The starting design is a nanobody, a single antibody domain with binding loops called CDR1, CDR2 and CDR3, and it has no reliably predicted position on its target, a PqqD family protein from Allobranchiibius. All structures and binding outcomes here come from computation rather than measurement.

Target sequence: MQPAYVVPDGVAWVVDEDGGPHGPAVYLTRVRAGLPIALEGPAAQIWDAARSMPEDEITAEVALATGQTPDTVRDSVESFLRELLRRGLLQVREPDQGAVDG

Starting nanobody: EVQLVESGGGLVQAGGSLRLSCAASGSISRISIMGWYRQAPGKQRVVVASITPLGFILYSNSVKGRFTISRDNAKNTVYLQMNSLKPEDTAVYYCWLLLKSDDEYWGQGTQVTVSS

Residues are numbered sequentially along each chain, not by an antibody scheme. Every substitution is in the binder, and each mutant is built from and compared with the running best, initially the starting design.

What's the verdict on Ser50Lys, in CDR2?

Result: Unfavourable, with weaker predicted binding. A small hydroxyl side chain becomes long and positively charged, but neither version settles into a dependable pose, so no contact explains the drop. Ser50 stays.

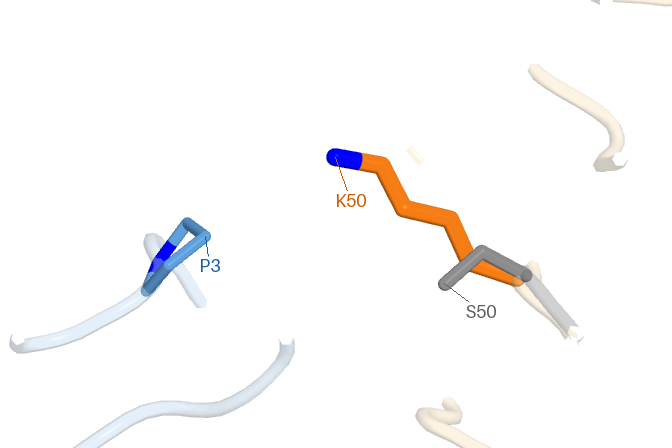
Ser50Lys near target Pro3, with the old binder laid onto the new pose, the old side chain in gray, the new one in orange and target residues in blue. Throughout, dashed lines are the polar contacts of just the one model drawn; the text follows the consensus of the predictions, so the two can differ.

Is predicted binding lower or higher after Thr52Val, in CDR2?

Result: Much higher. The binder now has a defined pose, with Val52 resting against Ser76, Ser79 and Phe80 on a target helix. Valine keeps threonine's branched shape but has a methyl in place of the hydroxyl, which probably suits burial beside an aromatic ring. This mutant becomes the running best.

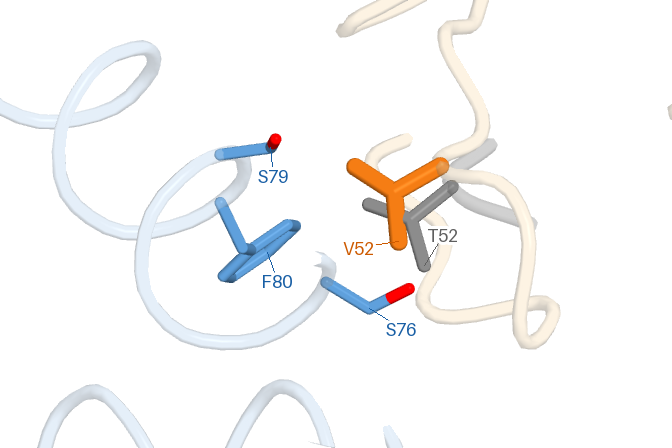
Thr52Val with target Ser76, Ser79 and Phe80.

Would Pro53Ser + Leu98Trp be expected to bind less well than the running best?

Result: Yes, far weaker binding is predicted. Pro53 in CDR2 only grazes the target's Ser76, while Leu98 in CDR3 leans on its Arg86. The mutant cannot be placed reliably. A looser CDR2 or a bulkier CDR3 could be responsible, and the pair does not separate them. Neither is kept.

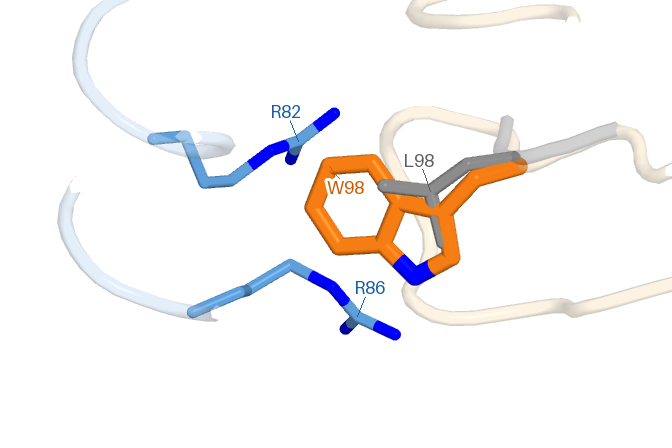
Leu98Trp beside target Arg82 and Arg86, with the mutant laid onto the earlier design's pose.

What's the verdict on Leu54Phe + Leu98Glu?

Result: Unfavourable, with weaker computed binding. In CDR2, Leu54 lies against the target's Thr72, Val73 and Ser76, and its backbone hydrogen-bonds to Ser76. Phe54 reaches target Gln68 but lets go of Ser76. Glu98 forms a salt bridge with target Arg86, and binder Lys64 bonds to the backbone of target Gly19. However, binder Ser32 loses its hydrogen bonds to target Ser79 and Arg82, and the backbone of binder Lys100 releases Arg82. The losses along the helix seem to outweigh the gains, and both leucines stay.

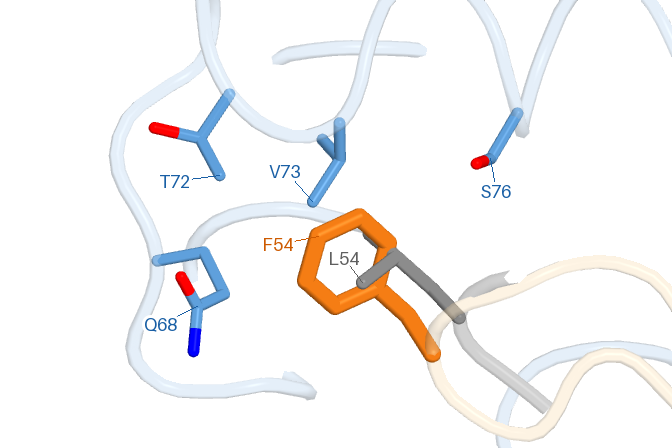
Leu54Phe with target Gln68, Thr72, Val73 and Ser76.

Is predicted binding lower or higher after Ile33Met + Ser50Gly?

Result: Much lower, and the pose becomes uncertain. Both original residues meet the target's Glu83: Ile33 in CDR1 by nonpolar contact, Ser50 by a hydrogen bond. Glycine has no hydroxyl to offer the carboxylate, and methionine is longer and more flexible than isoleucine. Either could matter, and the pair is dropped.

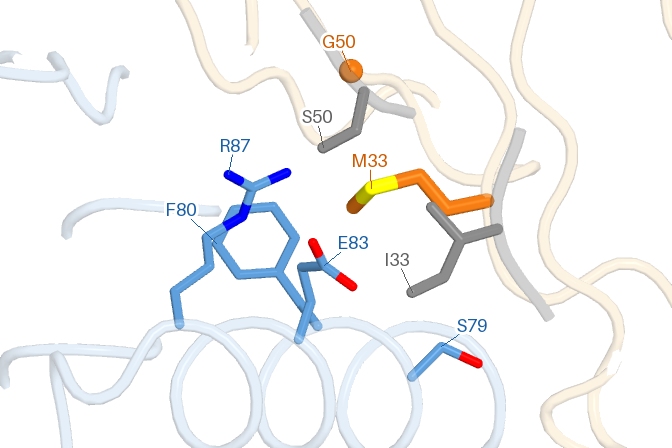
Ile33Met + Ser50Gly with target Ser79, Phe80, Glu83 and Arg87.

Would Ser50Val + Asp102Gln be expected to bind less well than the running best?

Result: Yes, much weaker binding is expected, with no dependable pose. Valine cannot make Ser50's hydrogen bond to target Glu83, and neutral glutamine cannot make the salt bridge from Asp102 in CDR3 to target Arg82. The combined loss of polar pairing is a likely cause. The running best stands.

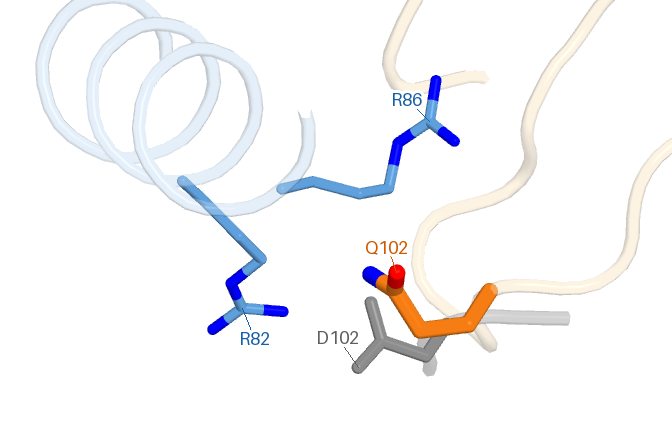
Asp102Gln with target Arg82 and Arg86.

What's the verdict on Leu98Thr + Leu99Asn, both in CDR3?

Result: Strongly unfavourable for predicted binding. Thr98 makes no lasting contact where leucine met target Arg86, and Asn99 merely brushes target Arg82, to which Leu99's backbone was hydrogen-bonded. Binder Ile31 gains contact with target Asp75, but Ser32 loses its bonds to the target's Ser79 and Arg82, and the Asp102 salt bridge goes too. The smaller, more polar pair appears to loosen the hold around Arg82 and is discarded.

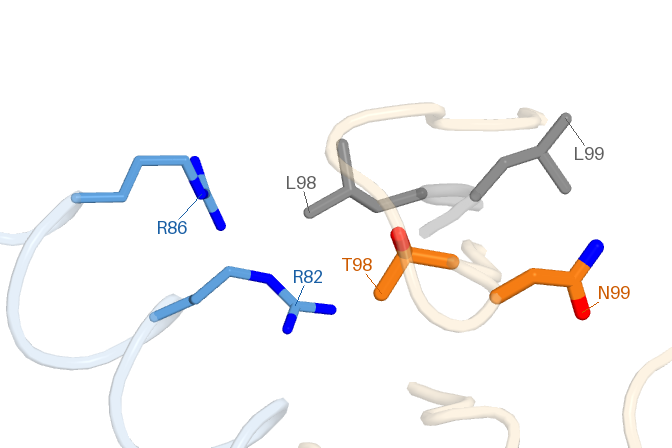
Leu98Thr + Leu99Asn with target Arg82 and Arg86.

Is predicted binding lower or higher after Ser50Val + Leu58Tyr?

Result: Much lower, with no clear placement. Leu58 in CDR2 nestles among the target's Ile37 and Leu39, on a strand, and Phe80, on the helix. Tyrosine may be too large or polar for that hydrophobic patch, but Val50 also removes the hydroxyl that bonds to target Glu83, so the cause is unresolved. Neither is carried forward.

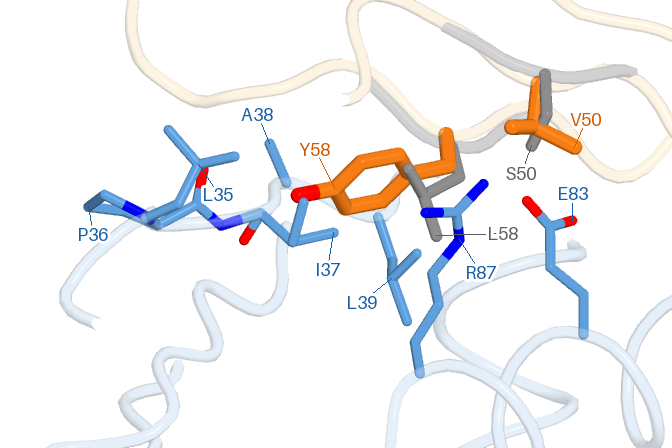
Ser50Val + Leu58Tyr near target Ile37, Leu39 and Glu83, with the mutant laid onto the earlier design's pose.

Would Phe56Gly, in CDR2, be expected to bind less well than the running best?

Result: Yes, far weaker binding is predicted. The Phe56 ring sits in a largely hydrophobic pocket lined by the target's Pro42, Ile46, Val62, Ser76, Val77 and Phe80. Glycine leaves nothing to fill it, and the pose is no longer defined. This single substitution suggests that the ring is an anchor, and Phe56 stays.

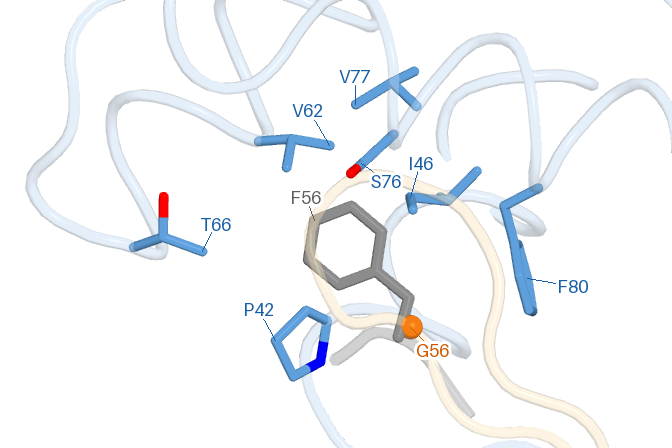
Phe56Gly among target Pro42, Ile46, Val62, Val77 and Phe80, with the mutant laid onto the earlier design's pose.

What's the verdict on Leu54Ser + Phe56Leu?

Result: Strongly unfavourable, with much weaker modelled binding and an unsettled pose. Serine offers little of the nonpolar surface that Leu54 lays against target Thr72 and Val73. Leucine is hydrophobic but lacks the broad, flat ring of Phe56. Both may fill their sites poorly, though their shares are unknown. The pair is dropped.

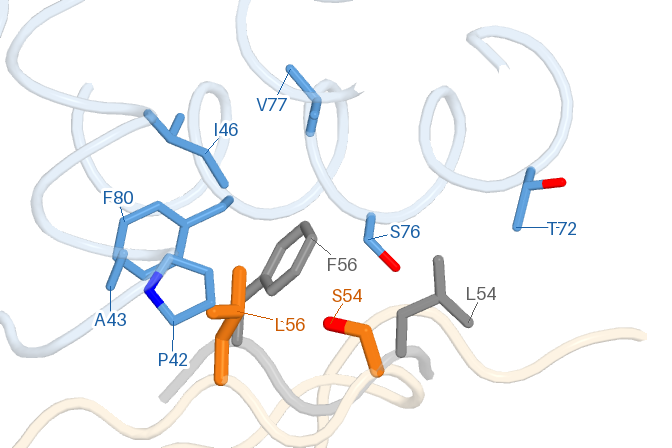
Leu54Ser + Phe56Leu with target Pro42, Ile46, Thr72, Ser76, Val77 and Phe80.

Is predicted binding lower or higher after Leu54His?

Result: Much lower. With a polar ring in place of the leucine beside target Thr72, Val73 and Ser76, the binder has no trustworthy pose. Together with the phenylalanine and serine mutants, this suggests a site that prefers a medium-sized aliphatic side chain. Leu54 stays.

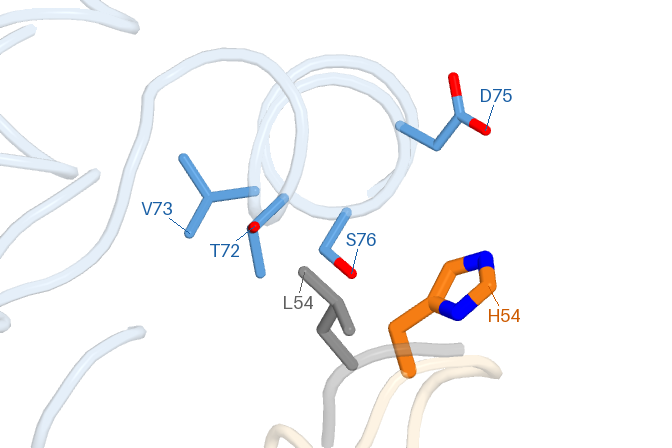
Leu54His with target Thr72, Val73, Asp75 and Ser76.

Would Leu58Asn be expected to bind less well than the running best?

Result: Yes, much weaker binding is expected, and the placement becomes unreliable. Asparagine is close to leucine in size, but its amide needs hydrogen-bond partners that the side chains of target Ile37, Leu39 and Phe80 cannot supply. Polarity is the probable problem, and Leu58 stays.

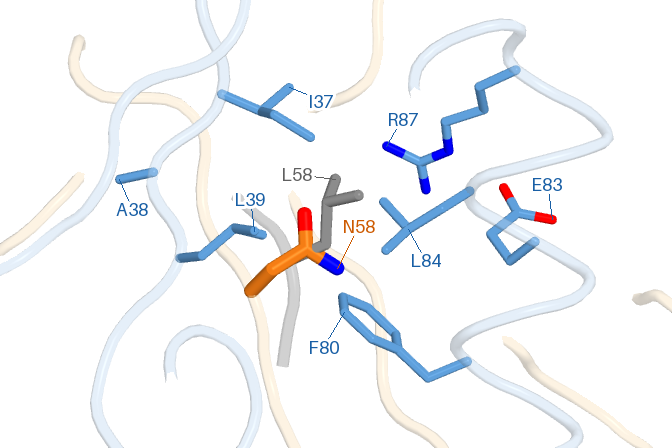
Leu58Asn with target Ile37, Leu39 and Phe80.

What's the verdict on Asp102Tyr?

Result: Strongly unfavourable for predicted binding, with no firm pose. Tyrosine, like glutamine earlier, lacks the negative charge that pairs with target Arg82. Here the substitution comes alone, which strengthens the inference that this salt bridge matters, although added bulk may contribute. Asp102 stays.

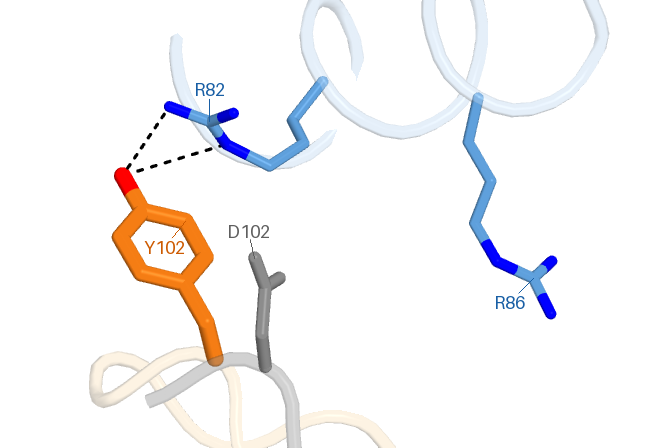
Asp102Tyr with target Arg82 and Arg86.

Is predicted binding lower or higher after Ile33Ser + Leu98Trp?

Result: Higher. Ser33 hydrogen-bonds to target Glu83, which isoleucine could only touch. Trp98 spreads over the target's Arg82, Glu83 and Arg86, where leucine reached Arg86 alone; a flat indole is well suited to lying along such long side chains. Elsewhere in the binder, Arg30 gains a salt bridge to target Asp75, Trp96 meets Glu83, and Lys100 bonds to target Ser79 as Ser32 releases it. Since Trp98 fared badly alongside Ser53, its effect may depend on its neighbours, and the credit here belongs to the pair. This mutant becomes the running best.

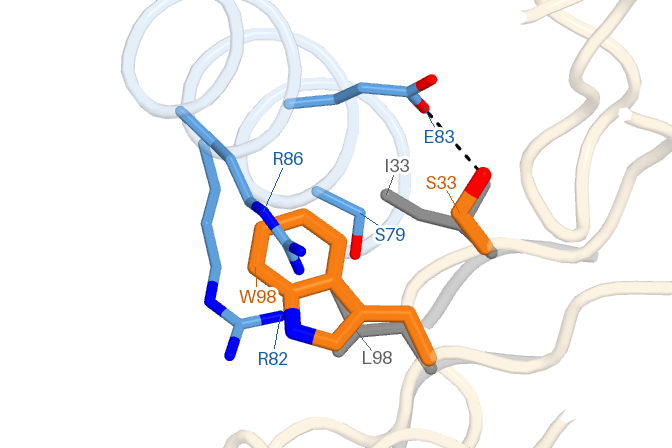
Ile33Ser + Leu98Trp with target Ser79, Arg82, Glu83 and Arg86.

Would Ser32Asn + Leu58Phe be expected to bind less well than the running best?

Result: Yes, weaker binding is predicted. In CDR1, Asn32 keeps serine's hydrogen bond to target Arg82 and adds bonds to the side chain and backbone of target Ser79. Phe58 keeps leucine's hydrophobic partners and extends to target Glu83 and Arg87. These added contacts do not explain the decline, and they show that touching more need not mean fitting better. Neither substitution is kept.

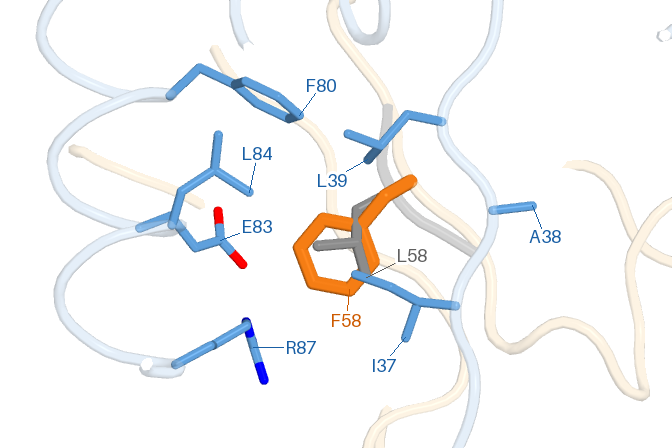
Leu58Phe with target Ile37, Leu39, Phe80, Glu83 and Arg87.

What's the verdict on Ser32Arg + Leu58Tyr?

Result: Strongly unfavourable, with much weaker computed binding and no settled pose. Arginine brings a positive charge to where Ser32 bonds with the target's own Arg82, inviting repulsion. Tyrosine again adds bulk and a hydroxyl at the patch formed by target Ile37, Leu39 and Phe80. Either may be harmful, and the pair is dropped.

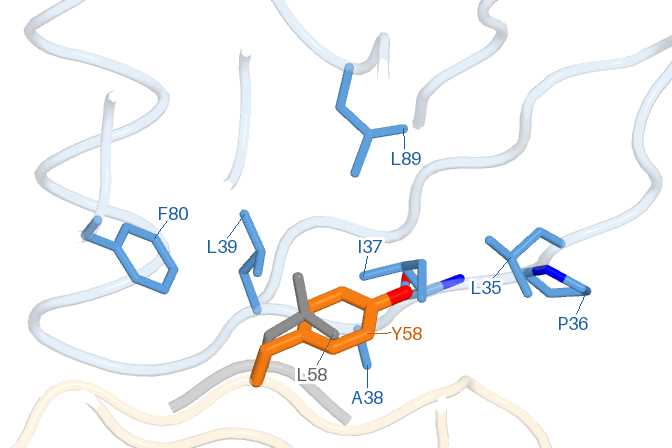
Leu58Tyr near target Ile37, Leu39 and Phe80, with the mutant laid onto the earlier design's pose.

Is predicted binding lower or higher after Ser50Lys + Trp96Tyr?

Result: Much lower, and the binder cannot be positioned with confidence. Ser50 hydrogen-bonds to target Glu83, and Trp96 in CDR3 rests against it. Lysine might seem a natural partner for glutamate, but it may be too long for this spot, while tyrosine offers less surface than tryptophan. Their effects are not separated, and the running best stands.

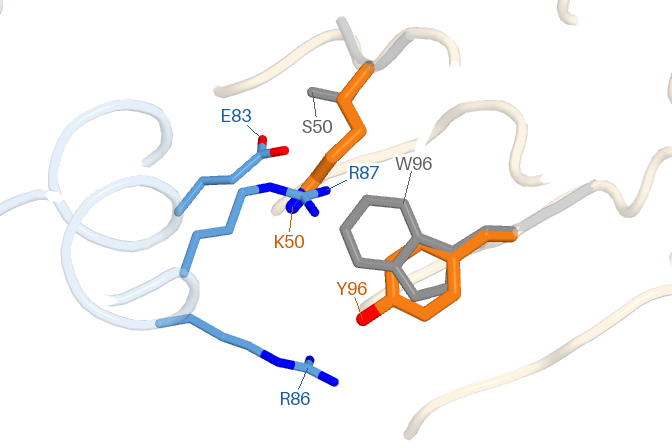
Ser50Lys + Trp96Tyr near target Glu83, Arg86 and Arg87, with the mutant laid onto the earlier design's pose.

Would Pro53Ser be expected to bind less well than the running best?

Result: No, comparable binding is expected. Serine, like proline, only skims target Ser76, so this position seems to contribute little directly. Ser53 and Trp98 coexist here, with Ser33 present, and the contacts do not explain why they fared so poorly with Ile33. With no clear gain, Pro53 stays.

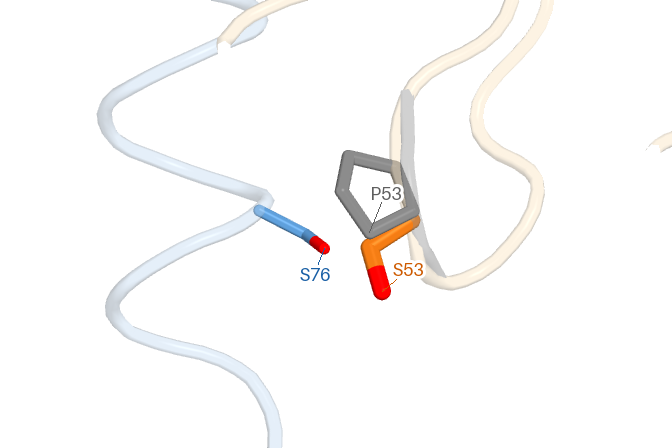
Pro53Ser with target Ser76.

The best design overall carries Ile33Ser + Thr52Val + Leu98Trp. It is predicted to bind far better than the starting design, though confidence in its modelled interface is only moderate.

Final nanobody: EVQLVESGGGLVQAGGSLRLSCAASGSISRISSMGWYRQAPGKQRVVVASIVPLGFILYSNSVKGRFTISRDNAKNTVYLQMNSLKPEDTAVYYCWLWLKSDDEYWGQGTQVTVSS

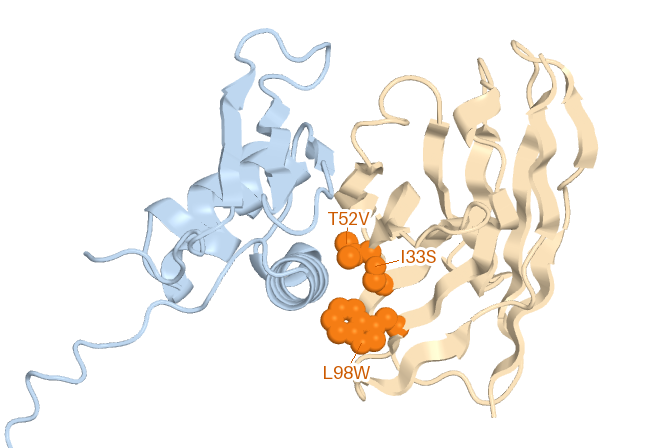
The whole final complex, with the target in pale blue, the binder in pale orange and the side chains that differ from the start as orange spheres.

The predictions favour a binder that covers the target's hydrophobic surface around Phe80 with well-fitted nonpolar side chains from CDR2. That means Val52 against the helix, the Phe56 ring in the pocket by target Pro42, Ile46 and Val77, Leu54 beside target Thr72 and Val73, and Leu58 against target Ile37 and Leu39. Single substitutions support each of these choices. Nearby, the backbones of binder Tyr59 and Asn61 bond to those of target Ala38 and Pro36, and binder Lys64 pairs with target Glu40, though none of these was tested.

Along the charged part of the helix, the predictions favour small hydroxyls and complementary charges. Binder Ser33 and Ser50 bond to target Glu83, while Ser32, Asp102 and the Leu99 backbone hold target Arg82. Binder Trp96 and Trp98 lie over this stretch, with Arg30 and Lys100 pairing with target Asp75 and Glu104 with target Arg86. Of these, Asp102 has the clearest individual support.

The changes to avoid, on these predictions, are emptying the pocket at binder position 56, adding polarity at 52, 54 or 58, and removing the negative charge at 102. Every mutant that replaces Ser50 or puts a ring at 54 or 58 also fares worse, although most carry a second substitution that may share the blame.